# Reading a minibinder's interface with MazG

The binder covers a mostly helical surface of MazG, a nucleoside triphosphate pyrophosphohydrolase from Bacteroidota, where aromatic and aliphatic side chains lie among charged ones.

Target sequence: MEAEIENLDQDKTEKEFGDVLFSIINAARLYKVNPDNALERTNQKFIFRFNYMERKVKEQGRSLKEMTLDEMEAIWQEAKRV

Starting 74-residue minibinder: DSINVDALSDDEARALAAALYNQFVAIRNASEALGTPEGKERAENADRFLELLEKEMETKPPKSVAKRILSFFQ

In silico complex, binder last:
């Protein structure tokens, strides 16, 4: 009973979000905004920083397989300043 | 120039973290698809990074996770 009521409200909300997302995608096409190009720029920054981290770790005689997320993050933040 | 993650709901933060994680997965897959030894090595390194991100996403509060993953892209 209660689960059915909660599912009904959640289902309606999800359908409303879907309609909004669909409208945003169509508007982006009409204004010739290509989200793939914006994503590609972010990807290029990411690839550069990942490559920087790989080089730094190799220069230290280490492997990424032995590193923690905290260690990787520290080198990553360094790459942002290069 | 940054998204205000603190203004997000927990569900929105999880969705942001998942979207950014999936972007990394796409980059990892593209590296493997090159078929070169260098591309394969990059994909293996990326798999380690993805493993650590998955653990973070499973064990930490969603806003904290989203902030951390987002910082790699900013």
């Amino acid at each position: 009973m209660e689960a059915e009521i909660e599912n009904l409200d959640q289902d309606k909300t999800e359908k409303e979000f879907g309609d909004v997302l669909f409208s945003i995608i169509n508007a982006a096409r009409l204004y010739k905004v290509n989200p793939d190009n914006a994503l590609e720029r972010t990807n290029q920054k990411f690839i550069f920083r990942f490559n920087y981290m790989e080089r730094k770790v190799k220069e230290q005689g280490r492997s990424l397989k032995e590193m923690t997320l905290d260690e990787m993050e520290a080198i990553w933040q360094e790459a942002k300043r290069v | 120039d940054s998204i205000n993650v603190d203004a997000l709901s927990d569900d929105e933060a999880r969705a942001l973290a998942a979207a950014l994680y999936n972007q990394f997965v796409a980059i990892r897959n593209a590296s493997e698809a090159l078929g070169t030894p260098e591309g394969k090595e990059r994909a293996e390194n990326a798999d380690r990074f993805l493993e650590l991100l998955e653990k973070e996403m499973e064990t930490k509060p969603p806003k904290s996770v989203a902030k951390r993953i987002l910082s790699f892209f900013q």

All structures and binding effects here come from computation, not experiment. Each mutant is made from, and compared with, the baseline, the best design so far. Edited residues always belong to the binder, and the partners they touch belong to the target.

## The aromatic patch and its edges

The first mutant combines F24I, R48Y and F73I. Binder Phe24 rests on target Phe46 and Phe50, Arg48 hydrogen-bonds to the Lys65 and Met67 backbone, and Phe73 meets Thr42 and Phe46. The predicted strength of binding persists, and the baseline stays. Tyr48 keeps those bonds and adds packing, perhaps offsetting the contacts both isoleucines give up.

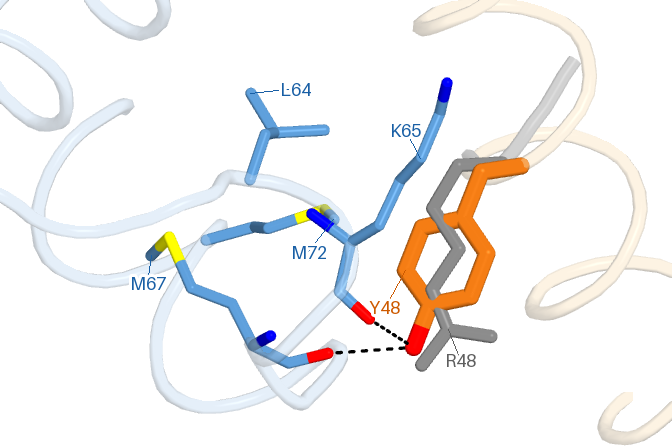
R48Y beside target Leu64, Lys65, Met67 and Met72, with the old side chain gray, the new one orange and target residues blue. The close-ups each come from a single predicted structure, whose polar contacts are dashed; only those that persist from model to model count as bonds in the text.

R42K and R68S replace two arginines that form salt bridges, Arg42 with target Glu54 and Arg68 with Asp70 and Glu73. This mutant is predicted to bind less tightly than the baseline. It yields no reliable structure, so lost charge pairing is only a plausible explanation.

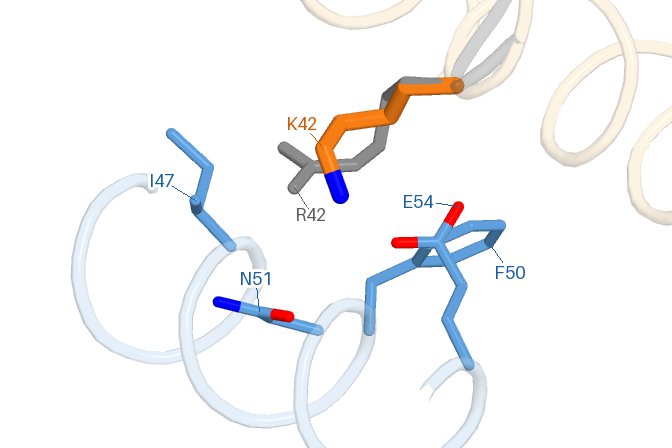
R42K overlaid on the baseline pose, near target Ile47, Phe50, Asn51 and Glu54.

A46M and R48Y both lie in helix 2, where Ala46 grazes target Phe50 and Arg48 bonds to the target backbone. The modelled consequence is strengthened binding, and this becomes the baseline. Met46 reaches target Phe46 and Phe50, while Tyr48 covers Leu64, Lys65 and Met72. Both probably bury more nonpolar surface, though their contributions cannot be separated.

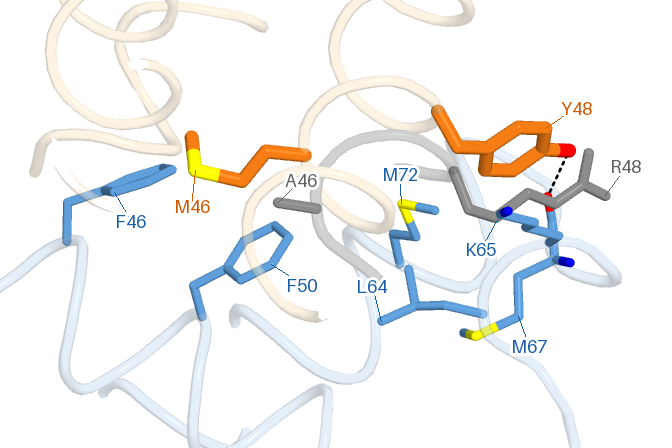
A46M and R48Y with target Phe46, Phe50, Leu64, Lys65, Met67 and Met72.

## Polar contacts and the flanking helices

Next come A15F, Q23S and R68V. Binder Ala15 touches target Phe17, Gln23 hydrogen-bonds to Asn43, and Arg68 pairs with Asp70 and Glu73. In the modelled complex, this mutant binds less favorably. Phe15 still meets Phe17, but Ser23 loses the hydrogen bond and Val68 both salt bridges, which may explain the decline.

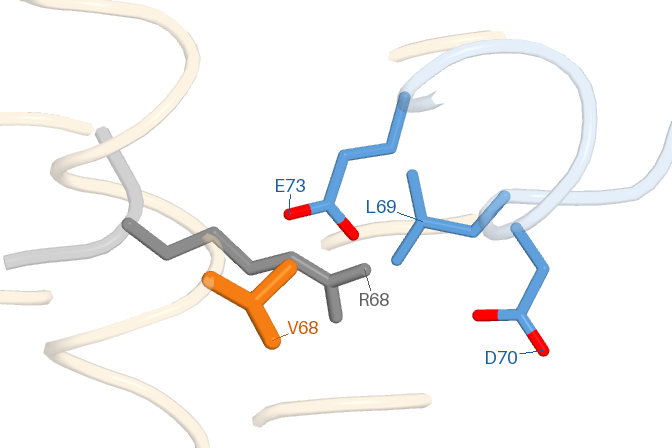
R68V beside target Leu69, Asp70 and Glu73.

S9A, N45I and F72W change a loop serine with no steady partner, an asparagine bonded to target Glu54, and a ring against Leu69, Glu73 and Trp76. Predicted affinity moves downward. Trp72 retains that packing, but Ile45 cannot make the hydrogen bond, and binder Arg42 loses its salt bridge. Leaving Glu54 without these partners is a likely cost.

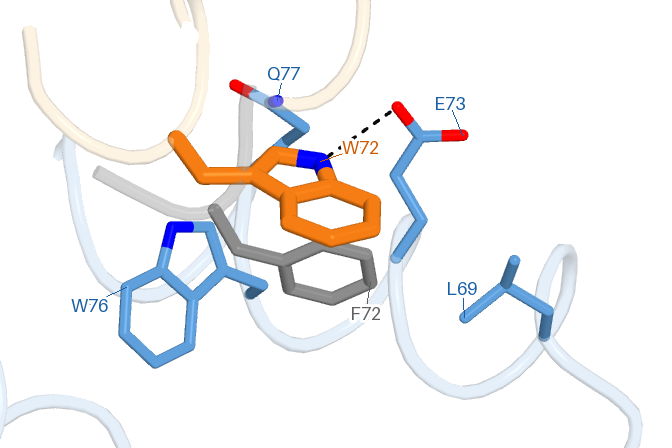
F72W among target Leu69, Glu73, Trp76 and Gln77.

R42Y and R68N put neutral residues in place of the arginines paired with target Glu54, Asp70 and Glu73. The computed strength of binding shrinks. Tyr42 packs broadly in a shifted pose, while Asn68 hardly reaches the target. The new packing apparently fails to repay the lost salt bridges.

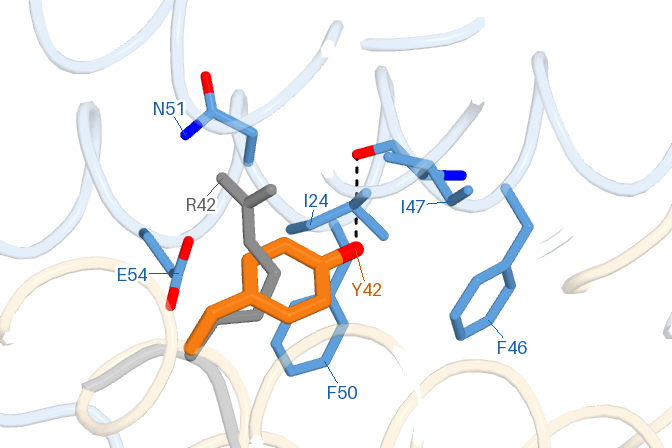
R42Y near target Ile24, Ile47, Phe50, Asn51 and Glu54, with the old binder overlaid on the new pose.

A15Y and F72V alter the alanine beside target Phe17 and the ring on Leu69, Glu73 and Trp76. This mutant is expected to bind less tightly. Tyr15 stays on Phe17, and Val72 keeps Trp76 but trades Leu69 and Glu73 for Phe46. Valine may fill the site poorly, or bulk at position 15 may be unwelcome.

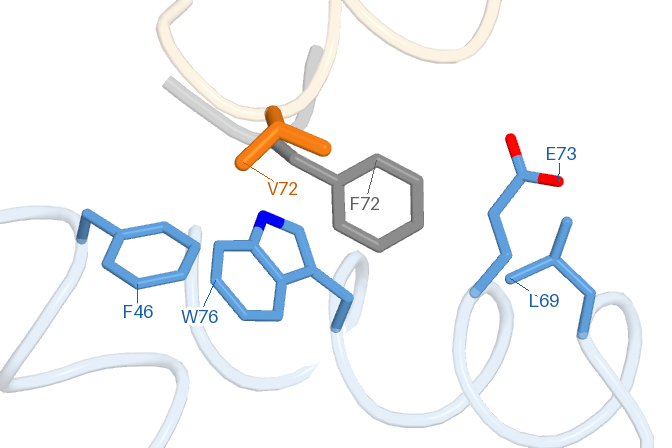
F72V with target Phe46, Leu69, Glu73 and Trp76.

## Helix 2 across target Phe50

R42K and F49N act where binder Arg42 pairs with target Glu54 and binder Phe49 sits among Phe46, Phe50 and Leu69. The predicted consequence is greatly weakened binding. No dependable pose emerges, but a small polar amide would be a poor match for that oily cluster, and lysine may not reproduce arginine's bonding.

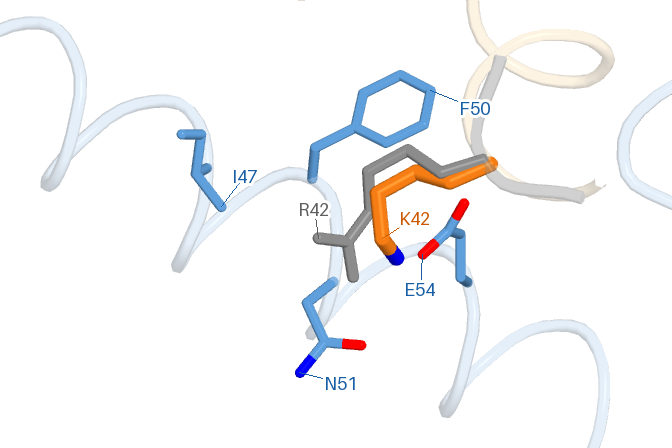
R42K placed on the baseline pose beside target Ile47, Phe50, Asn51 and Glu54.

Q23L, N45Y and R68F replace the binder's polar partners for target Asn43, Glu54 and the Asp70 and Glu73 pair. In the calculations, this mutant binds far less favorably. Its placement is uncertain, so contacts cannot explain the result, although greasier side chains would generally serve these polar groups poorly.

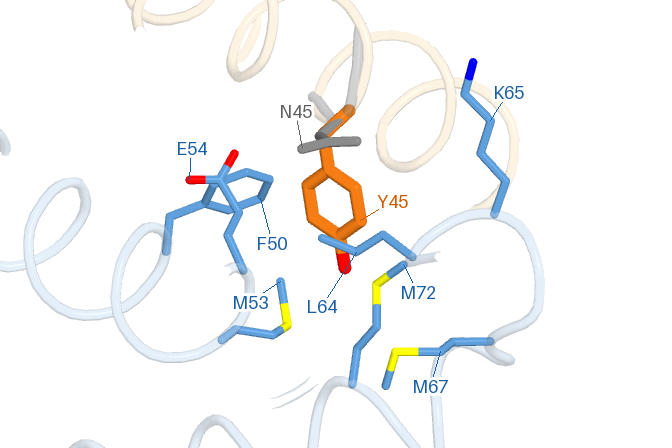
N45Y overlaid on the baseline pose, near target Phe50, Met53, Glu54 and Leu64.

## Along helices 1 and 3

Q23S and F73G shorten the glutamine bonded to target Asn43 and remove the ring resting on Thr42. Predicted affinity scarcely moves, and the baseline stays. Ser23 has no lasting contact and Gly73 only brushes Thr42, suggesting that neither original side chain is essential.

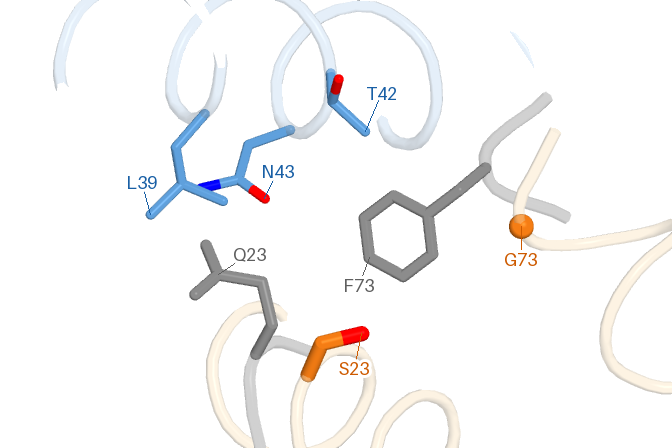
Q23S and F73G near target Leu39, Thr42 and Asn43.

E12A and S71T change a glutamate near the like-charged target Glu16 and a serine whose backbone bonds to Lys80. The modelled strength of binding persists, and neither edit is kept. Ala12 removes the apparent repulsion, which may be mild. Thr71 keeps the bond, as one would expect of a backbone contact.

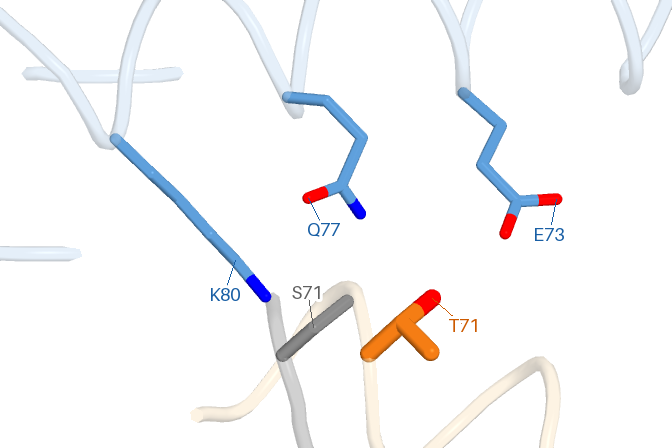
S71T beside target Glu73, Gln77 and Lys80.

F24I and A30Q fall in helix 1, where Phe24 touches target Phe46 and Ala30 has no steady partner. This mutant is predicted to bind more tightly and becomes the baseline. Ile24 holds Phe46, binder Phe73 regains it, and Gln30 skims Asn43. Packing around Phe46 may improve, but these small changes explain little.

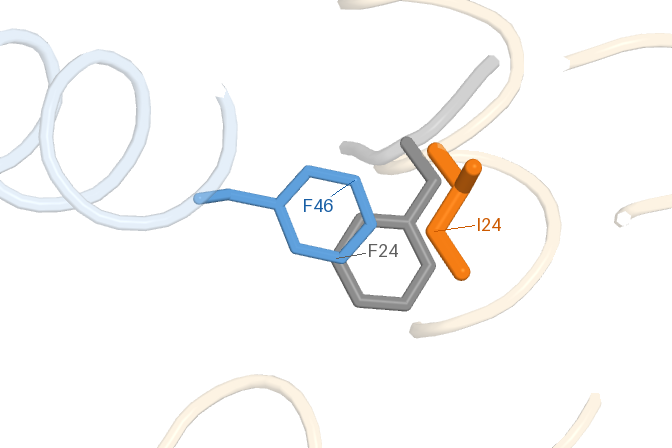
F24I against target Phe46.

## The nonpolar stretch from target Ile47 to Leu69

M46H and L52Y replace the methionine spanning target Phe46 and Phe50 and the leucine on Leu69 and Met72. The computed consequence is much weaker binding. Tyr52 adds a bond to the Met67 backbone, but His46 loses Phe46. Polar histidine may suit the aromatic patch badly, and tyrosine may crowd its site.

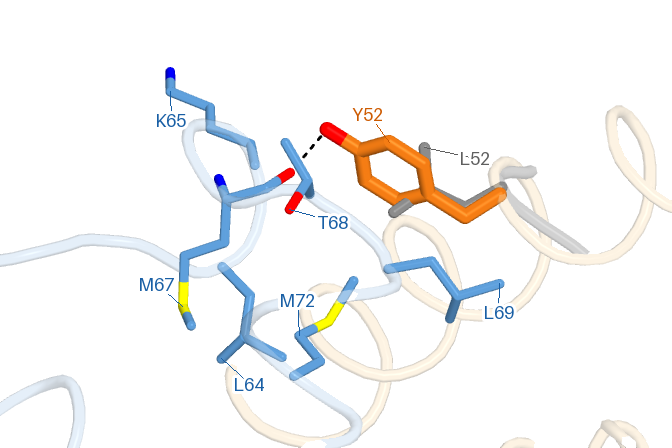
L52Y near target Met67, Thr68, Leu69 and Met72, with the old binder overlaid on the new pose.

I27M, R42A and R68G change the isoleucine on target Asn43, Phe46 and Ile47, along with both salt-bridging arginines. In the modelled complex, this mutant binds far less favorably. The pose shifts, Met27 loses Ile47, and the two small residues make little or no contact. Losing the salt bridges probably contributes.

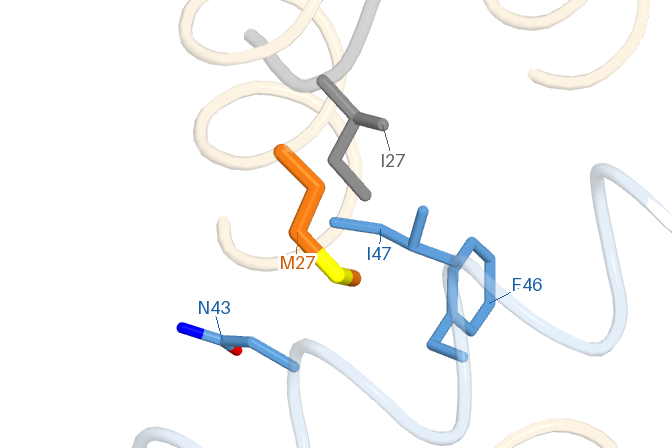
I27M with target Asn43, Phe46 and Ile47.

D11E, S31V and Q74E come together next. Binder Asp11 lies near target Asp9, Ser31 lacks a steady partner, and Gln74 grazes Lys45, Arg49 and Lys80. Predicted affinity moves upward, and all three edits enter the baseline. Glu11 is clear of Asp9, Val31 meets Ile47, and Glu74 makes a backbone hydrogen bond with Arg49. Reduced repulsion, added packing and an acid near basic residues could each help.

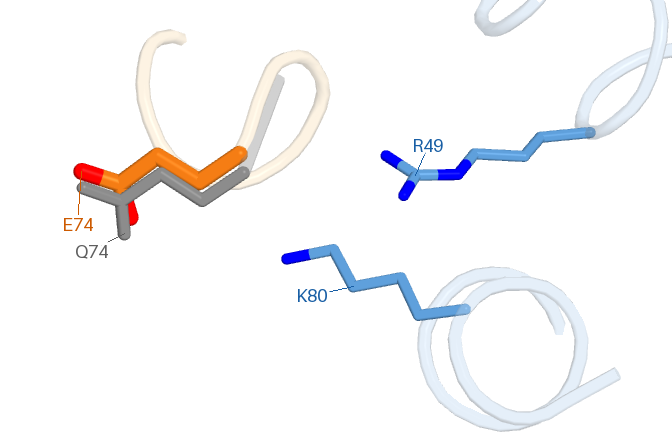
Q74E beside target Arg49 and Lys80.

## The acidic rim

N45K, E56K and R68L affect the binder's hydrogen bond to target Glu54, a contact with Leu69, and the salt bridges to Asp70 and Glu73. The expected strength of binding shrinks. Lys45 gains a salt bridge with Glu54 and Lys56 stays on Leu69, but Leu68 merely leans on Glu73. The new charge pair seemingly cannot replace those lost.

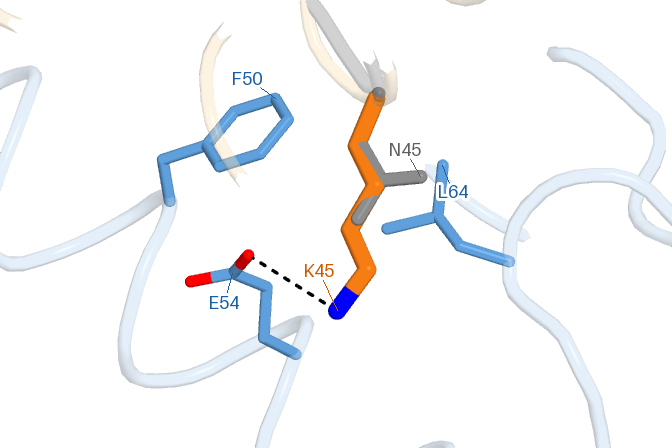
N45K near target Phe50, Glu54 and Leu64, with the old binder overlaid on the new pose.

## Around target Asn43 and Phe46

N4R, I27S and F72V change a loop residue without steady contacts, the isoleucine over target Asn43, Phe46 and Ile47, and the ring on Glu73 and Trp76. This mutant is predicted to bind far less tightly. Arg4 finds no partner, Ser27 hydrogen-bonds to Asn43, and Val72 trades Glu73 for Phe46. Shrinking two nonpolar side chains probably leaves the interface underfilled.

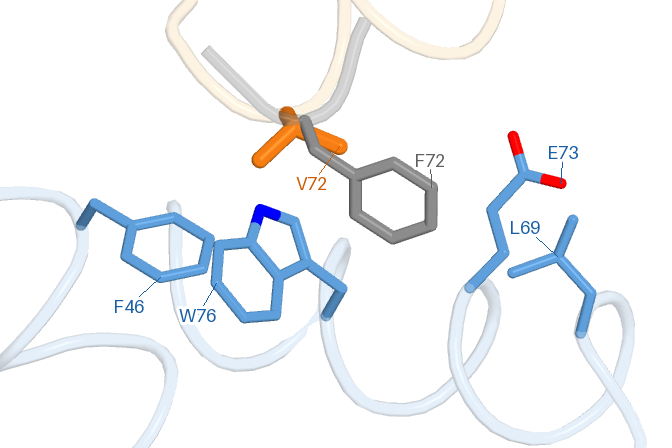
F72V among target Phe46, Leu69, Glu73 and Trp76.

I27S and E41R change that same isoleucine and a glutamate that only brushes target Glu54. Computed affinity moves downward. Arg41 remains marginal, while Ser27 bonds to Asn43 but loses Phe46. Lost packing at position 27 is the likelier cause.

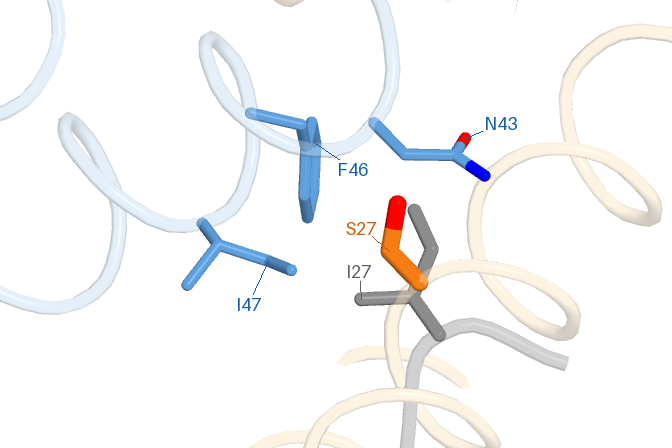
I27S beside target Asn43, Phe46 and Ile47.

## The whole interface

The best design of the series carries F24I, A30Q, A46M, R48Y, D11E, S31V and Q74E. It has a confidently modelled interface and is predicted to bind far better than the start.

Final sequence: DSINVDALSDEEARALAAALYNQIVAIRNQVEALGTPEGKERAENMDYFLELLEKEMETKPPKSVAKRILSFFE

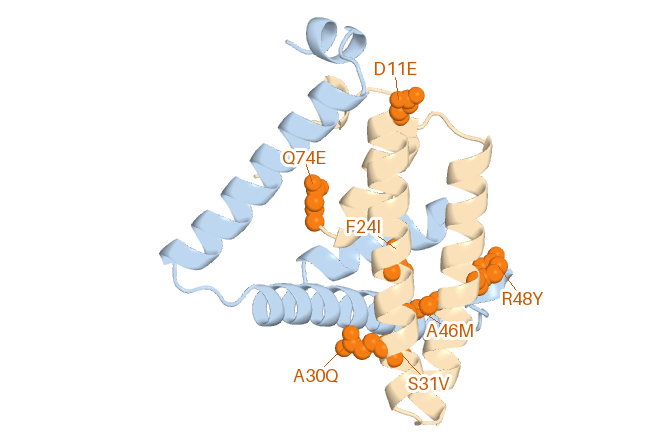
The final complex, with the target pale blue, the binder pale orange and side chains that differ from the start as orange spheres.

The predictions favor a well-filled nonpolar center, with binder Ile24, Ile27, Val31, Met46 and Phe49 covering target Phe46, Ile47 and Phe50. Alongside, binder Tyr48 and Leu52 cover the region around target Met72, and binder Phe72 lies on target Trp76. At the rim they favor complementary polar groups: binder Arg42 and Asn45 for target Glu54, and binder Arg68 for target Asp70 and Glu73. Binder positions 12, 23, 71 and 73 appear more forgiving.

They disfavor polar replacements at binder positions 27, 46 and 49, a small side chain at 72, and loss of either rim arginine. Every mutant lacking Arg42 or Arg68 is predicted to bind worse, though edits always come in combination here, so each single-position preference remains an inference.